Student: An arginine stands out on a helix at this site, on an antibiotic biosynthesis monooxygenase family protein from Gammaproteobacteria.

The target is: MFVAVYEFEVKPGFESDFQKYWLEFTKGIYRQCGSLGSRLHQVSEHFYVGYAQWPDRMTWNEAKNIELGEEYQSAGDAMRACLVRSNTRFEMEVVSDYLQQEEALLEDLSG

The starting 72-residue minibinder is: SEYLRRQIKALQQLHRALKRILQRLSEQEEQAGGAERERLSEAMARTRAAIIKVGQGIDALIKELKAVEANQ

Folding the sequences together gives this model.
Amino acid sequence: MFVAVYEFEVKPGFESDFQKYWLEFTKGIYRQCGSLGSRLHQVSEHFYVGYAQWPDRMTWNEAKNIELGEEYQSAGDAMRACLVRSNTRFEMEVVSDYLQQEEALLEDLSG
Amino acid sequence: SEYLRRQIKALQQLHRALKRILQRLSEQEEQAGGAERERLSEAMARTRAAIIKVGQGIDALIKELKAVEANQ
């Protein structure tokens, strides 16, 4: 299992919009690119870290070549407009896993 | 709309299962060589295509559900 970790510096006042568009964008990545899911973490007022799981590095690399549905592409563009900067901080292989395995991601249809 | 919700949940479960299959195939491919590795790589490509197709199906059904519920 491959893990990518992203850093996000968000423009002051854009935090709520960033979180909203990040979530809509990651749904597209999850549904159309083979992602195993992701989490967004707030580190400080303007600084965020995203954690994303993938079956392997190849699936992560090939995702760059997949055309997302229009709504997800638009969310990604809007998300990027909220940012001062972003980068991939770590590219990692999982070597041991002891996370709680209670439930798989079942997307909430309410919103 | 209850029927659509059940269809969406079934596809979400299939979608999740396909991703677990892809992960297992990747682990097997890493340990394999020759013709076995090529077979596994082909199975992975088919599995990725299925993940995309099922994901598109989920999106289409969610849009249909929202349209039906907007008329209620």
């Amino acid at each position: 299992m491959f893990v990518a970790v992203y850093e996000f510096e968000v423009k002051p006042g854009f935090e709520s919009d960033f979180q909203k568009y990040w979530l809509e964008f990651t749904k597209g990545i999850y549904r159309q690119c083979g992602s195993l899911g992701s989490r967004l973490h707030q580190v400080s007022e303007h600084f965020y870290v995203g954690y994303a799981q993938w079956p392997d590095r190849m699936t992560w690399n090939e995702a760059k070549n997949i055309e997302l549905g229009e709504e997800y592409q638009s969310a990604g563009d809007a998300m990027r407009a909220c940012l001062v900067r972003s980068n991939t901080r770590f590219e990692m292989e999982v070597v041991s896993d002891y996370l709680q395995q209670e439930e798989a991601l079942l997307e909430d249809l309410s919103g | 709309s209850e029927y659509l919700r059940r269809q969406i949940k079934a596809l979400q479960q299939l979608h999740r299962a396909l991703k677990r299959i892809l992960q297992r195939l990747s682990e097997q491919e890493e340990q394999a060589g020759g013709a076995e590795r090529e077979r596994l790589s082909e199975a992975m490509a088919r599995t990725r295509a299925a993940i995309i197709k099922v994901g598109q199906g989920i999106d289409a059904l969610i849009k249909e559900l929202k349209a039906v519920e907007a008329n209620q």

What meets that arginine?

Tutor: That is target R31. It forms a salt bridge with D59 on binder helix 2, while H15 on binder helix 1 hydrogen-bonds to its backbone. All structures and effects on binding here are computed, not measured.

Student: Take the start as our baseline. Would the binder mutations R5→A + I58→W make it stronger or weaker?

Tutor: Neither; predicted binding is comparable, so the baseline stays. On helix 1, alanine gives up R5's glancing contact with target L109. On helix 2, tryptophan reaches target Y30 and R31, where I58 has no steady partner. The added contact brings no net gain.

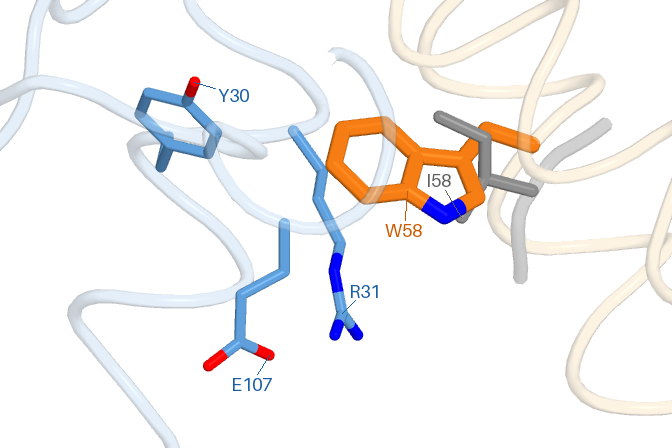
I58→W near target Y30, R31 and E107, with the old side chain gray, the new one orange and target residues blue. Throughout, dashed lines are the polar contacts of just the one model drawn; the text counts only contacts that most of the models share.

Student: Would G55→Q bind less well?

Tutor: Yes, far less well in the prediction. G55 on helix 2 just grazes target R31, and the variant cannot be placed reliably. Glycine probably permits a close approach that glutamine obstructs. We keep G55.

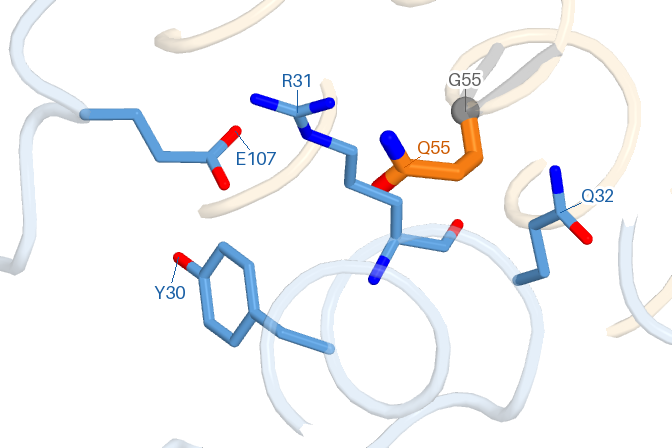
G55→Q laid onto the baseline pose, near target Y30, R31, Q32 and E107.

Student: Is binding increased, decreased or unchanged with Q56→V?

Tutor: Increased, as modelled. Q56 on helix 2 only brushes target Q32, whereas valine rests against it. A compact nonpolar group may fit there better than a flexible amide. This becomes the baseline.

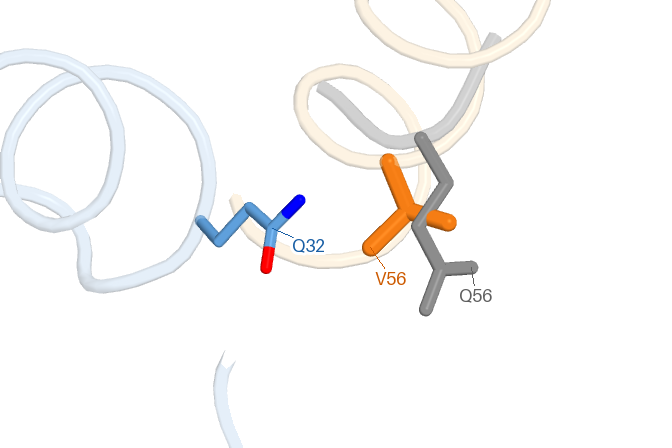
Q56→V beside target Q32.

Student: Does K19→F + G55→Y bind more tightly?

Tutor: No, it is predicted to bind far less tightly, with no dependable pose, and is dropped. K19 on helix 1 hydrogen-bonds to the backbone of target Y30 and S35 and lies along G34, S35 and L36. Phenylalanine cannot make those bonds, and tyrosine may crowd binder position 55. Either could be responsible.

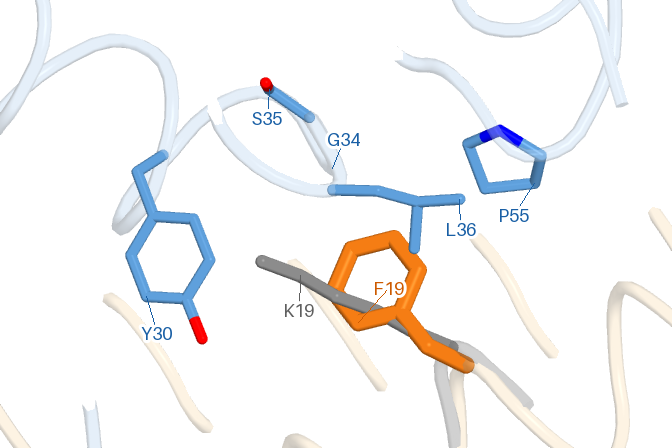
K19→F laid onto the baseline pose, near target Y30, G34, S35, L36 and P55.

Student: Would S26→E give a stronger or weaker binder?

Tutor: Much weaker, by prediction, with no clear placement. S26 on helix 1 sits against target D56, so glutamate would plausibly add both crowding and charge repulsion. Serine stays.

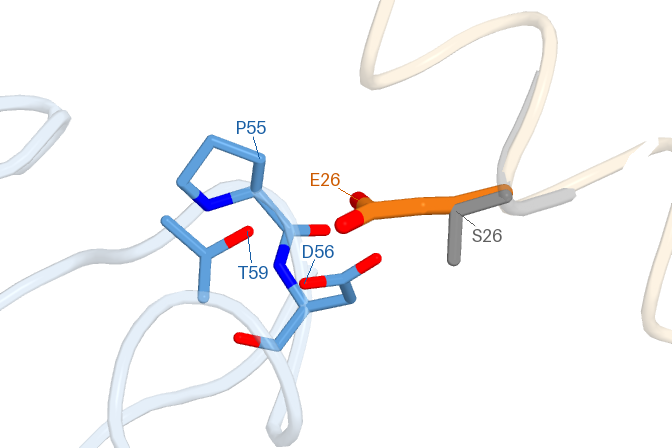
S26→E laid onto the baseline pose, near target P55, D56 and T59.

Student: Would K19→T bind less well than the baseline?

Tutor: Yes, computed binding falls sharply and the pose becomes uncertain. Threonine is probably too short to reach the target backbone at Y30 and S35. This step shows that replacing K19 alone can be costly, and we retain it.

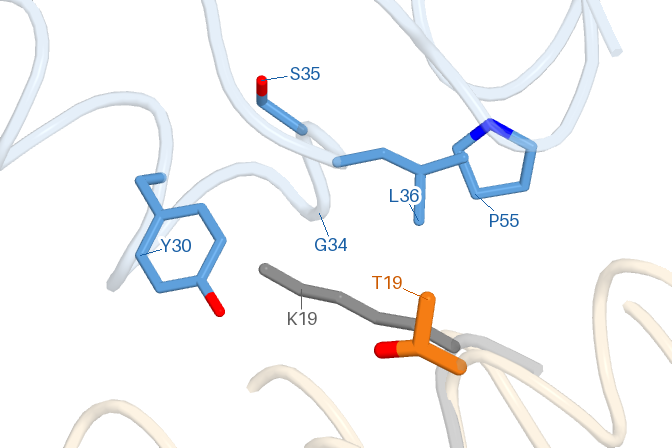
K19→T laid onto the baseline pose, near target Y30, G34, S35 and L36.

Student: How would you classify the effect of L22→Y + I51→E?

Tutor: Predicted binding is greatly decreased, without a reliable pose, so neither is kept. L22 on helix 1 nestles against target P55 and T59, while I51 on helix 2 skims target R31 and G34. Tyrosine may be too bulky, or glutamate may bury an unpaired charge; this step cannot separate them.

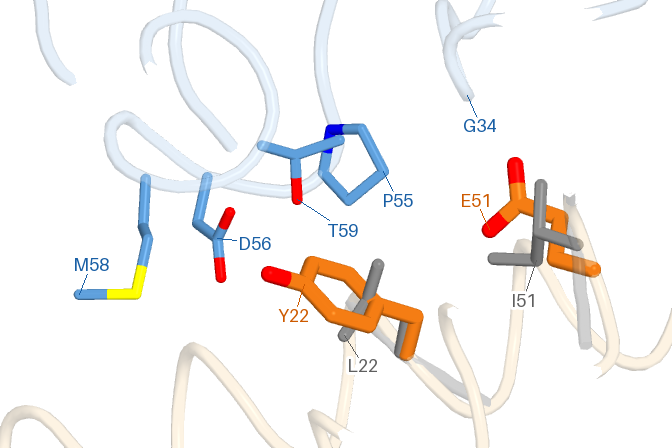
L22→Y + I51→E laid onto the baseline pose, near target G34, P55, D56, M58 and T59.

Student: Does Q13→E + Q23→I bind more tightly?

Tutor: Yes, more tightly in the model, and both helix 1 mutations join the baseline. Q23 lightly touches target M1, L36 and P55; isoleucine settles onto the last two. Position 13 loses a faint contact with target L106, and binder K19 stops packing against target S35. The nonpolar match at 23 is a plausible explanation, though neither mutation is tested alone.

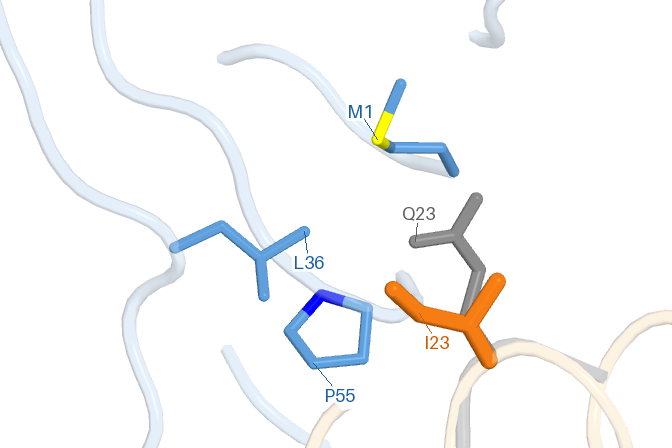
Q23→I beside target M1, L36 and P55.

Student: With H15→N + E29→A, is the binder stronger or weaker?

Tutor: Weaker, as predicted by the model, so the baseline holds. H15 leans on target R31 and bonds to its backbone, while asparagine keeps no steady contact. Position 29, also on helix 1, has no lasting partner either way. That points to the lost histidine without proving it.

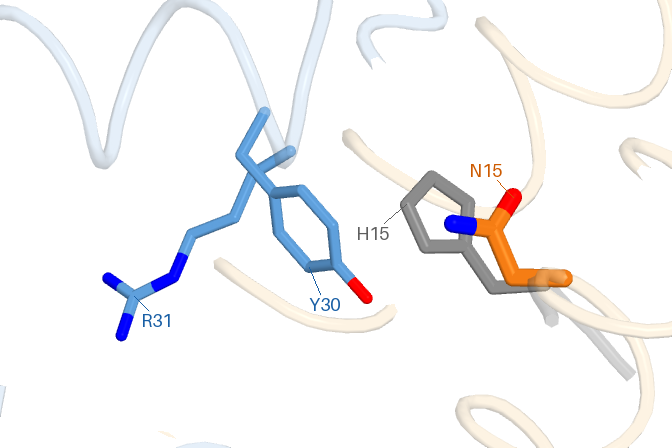
H15→N beside target Y30 and R31.

Student: Would I52→E + V56→I bind less well?

Tutor: Yes, it is expected to bind far less well, and its placement is unresolved. On helix 2, I52 meets target I66 and V56 meets target Q32. A carboxylate may suit that nonpolar I66 poorly, or the larger residue at 56 may crowd its partner. Neither carries forward.

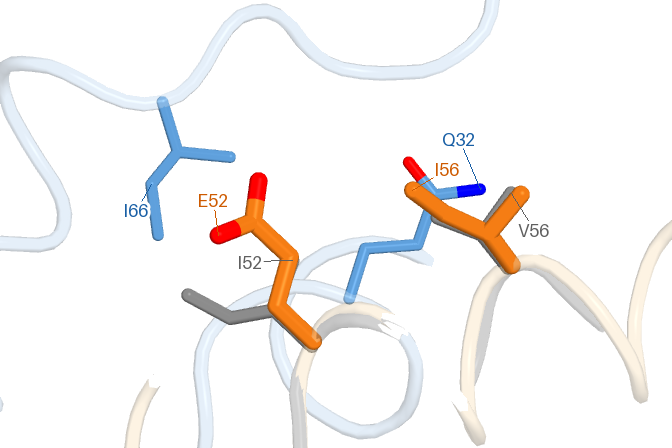
I52→E + V56→I laid onto the baseline pose, near target Q32 and I66.

Student: Does E42→A + K53→N increase binding, decrease it or leave it unchanged?

Tutor: Predicted binding is essentially unchanged. Neither helix 2 position engages the target consistently, before or after, which probably explains the tolerance. The baseline stays.

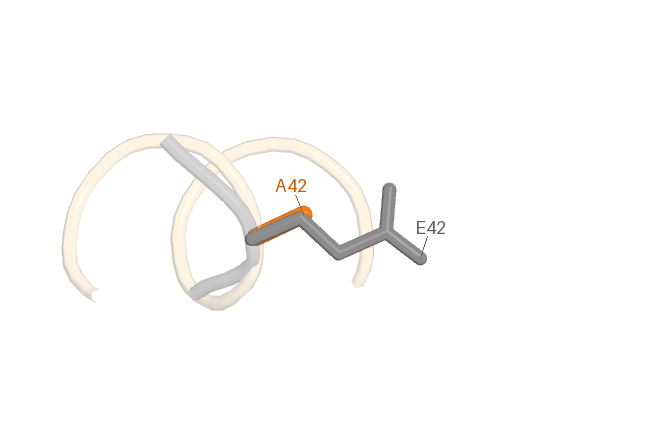
E42→A, with no target residue close enough to draw.

Student: Does I52→H bind more tightly than the baseline?

Tutor: Yes, more tightly by computation, and it is adopted. Isoleucine offers packing against target I66; histidine makes a hydrogen bond to the backbone of target Q32. That bond may outweigh the contacts binder R48 loses with target D56, M58 and T59. Unlike a charged glutamate, histidine can donate a hydrogen bond and offer a flat ring for packing.

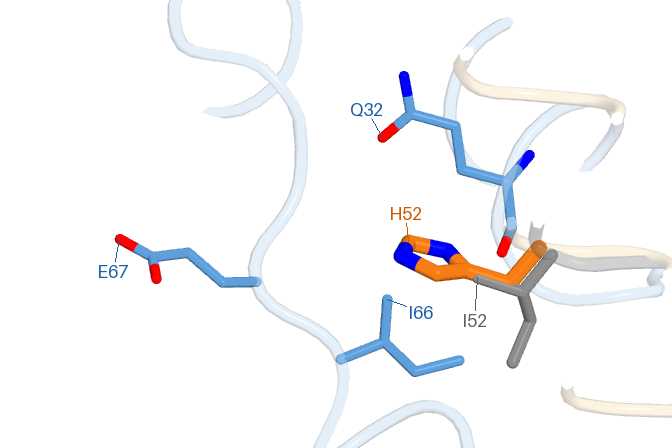
I52→H beside target Q32, I66 and E67.

Student: Would you call R16→L stronger or weaker?

Tutor: Neither; modelled binding is comparable. R16 on helix 1 grazes target Y30, A104, L105 and L106, while leucine rests on A104. The trade appears even, and R16 remains.

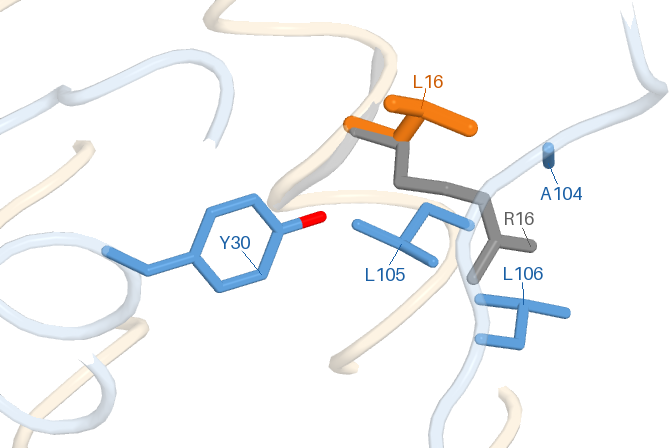
R16→L near target Y30, A104, L105 and L106.

Student: Would I23→M + V56→K bind less well?

Tutor: Yes, less well in the prediction, so both are set aside. Position 23 still meets target L36 and P55, and 56 still meets target Q32. The contacts do not explain the decline, although longer, more flexible side chains may cost more to hold still.

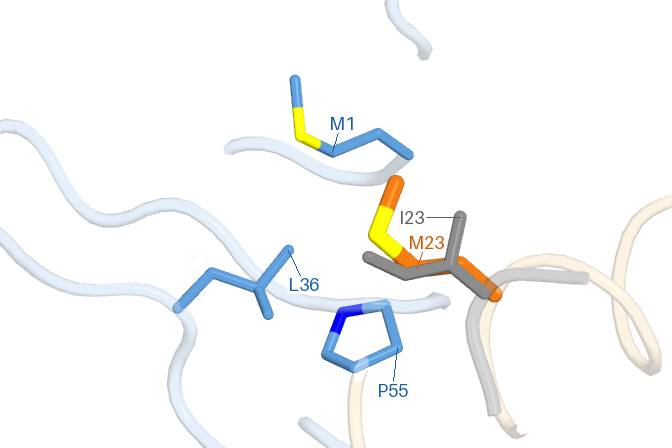
I23→M beside target M1, L36 and P55.

Student: How would you classify K63→N?

Tutor: Computed binding is about unchanged, and K63 stays. Either side chain at this helix 2 position only brushes target E71 here. Binder D59 is no longer close to that glutamate's like charge, but no benefit shows.

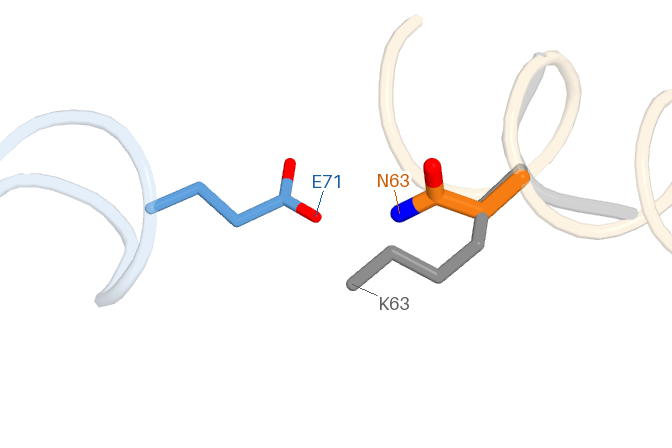
K63→N beside target E71.

Student: Does I21→K + E29→Y bind more tightly?

Tutor: Yes, it is predicted to, and both helix 1 mutations are kept. Position 21 has no steady target contact either way. Tyrosine reaches target M58 where E29 has no partner, and aromatic rings generally pair well with methionine. Binder S26 also gains a hydrogen bond to target D56, while binder I8 and I62 leave target L109. The tyrosine may drive the gain, but its effect is not isolated.

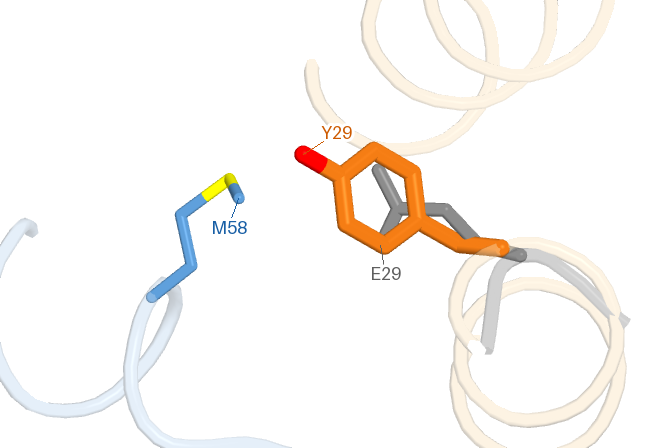
E29→Y beside target M58.

Student: Which design is best overall?

Tutor: This latest baseline, carrying Q13→E + I21→K + Q23→I + E29→Y + I52→H + Q56→V. It is predicted to bind far better than the start, with a confidently modelled interface.

Its sequence is: SEYLRRQIKALQELHRALKRKLIRLSEQYEQAGGAERERLSEAMARTRAAIHKVGVGIDALIKELKAVEANQ

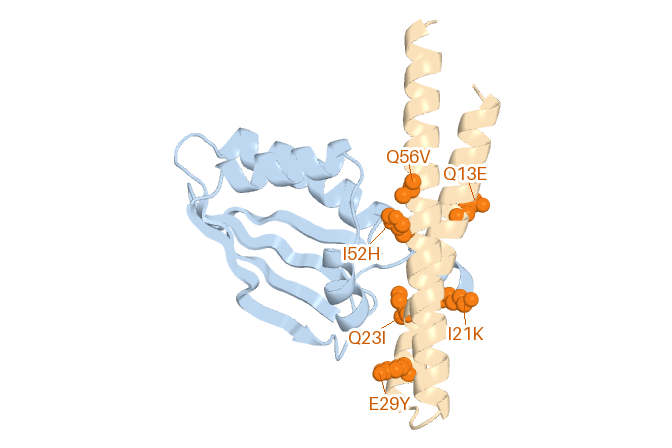
The final complex, with the target pale blue, the binder pale orange and side chains that differ from the start as orange spheres.

Student: So what does this target want from a binder?

Tutor: The predictions favor side chains that hydrogen-bond to its backbone: binder H15 to target R31, K19 to target Y30 and S35, and H52 to target Q32. Binder D59 adds a salt bridge to target R31 and hydrogen bonds to Q32 and Y72, though no mutation tests it.

Around these, they favor compact nonpolar residues: L22 against target P55 and T59, I23 against target L36 and P55, and V56 against target Q32. An aromatic residue at binder 29 may help by covering target M58.

They favor keeping binder G55 and S26 small, and disfavor shortening K19 to threonine or placing glutamate beside target D56. On the less certain evidence of paired mutations, they also discourage asparagine at binder 15, tyrosine at 22, glutamate at 51 or 52, and long, flexible side chains at 23 and 56.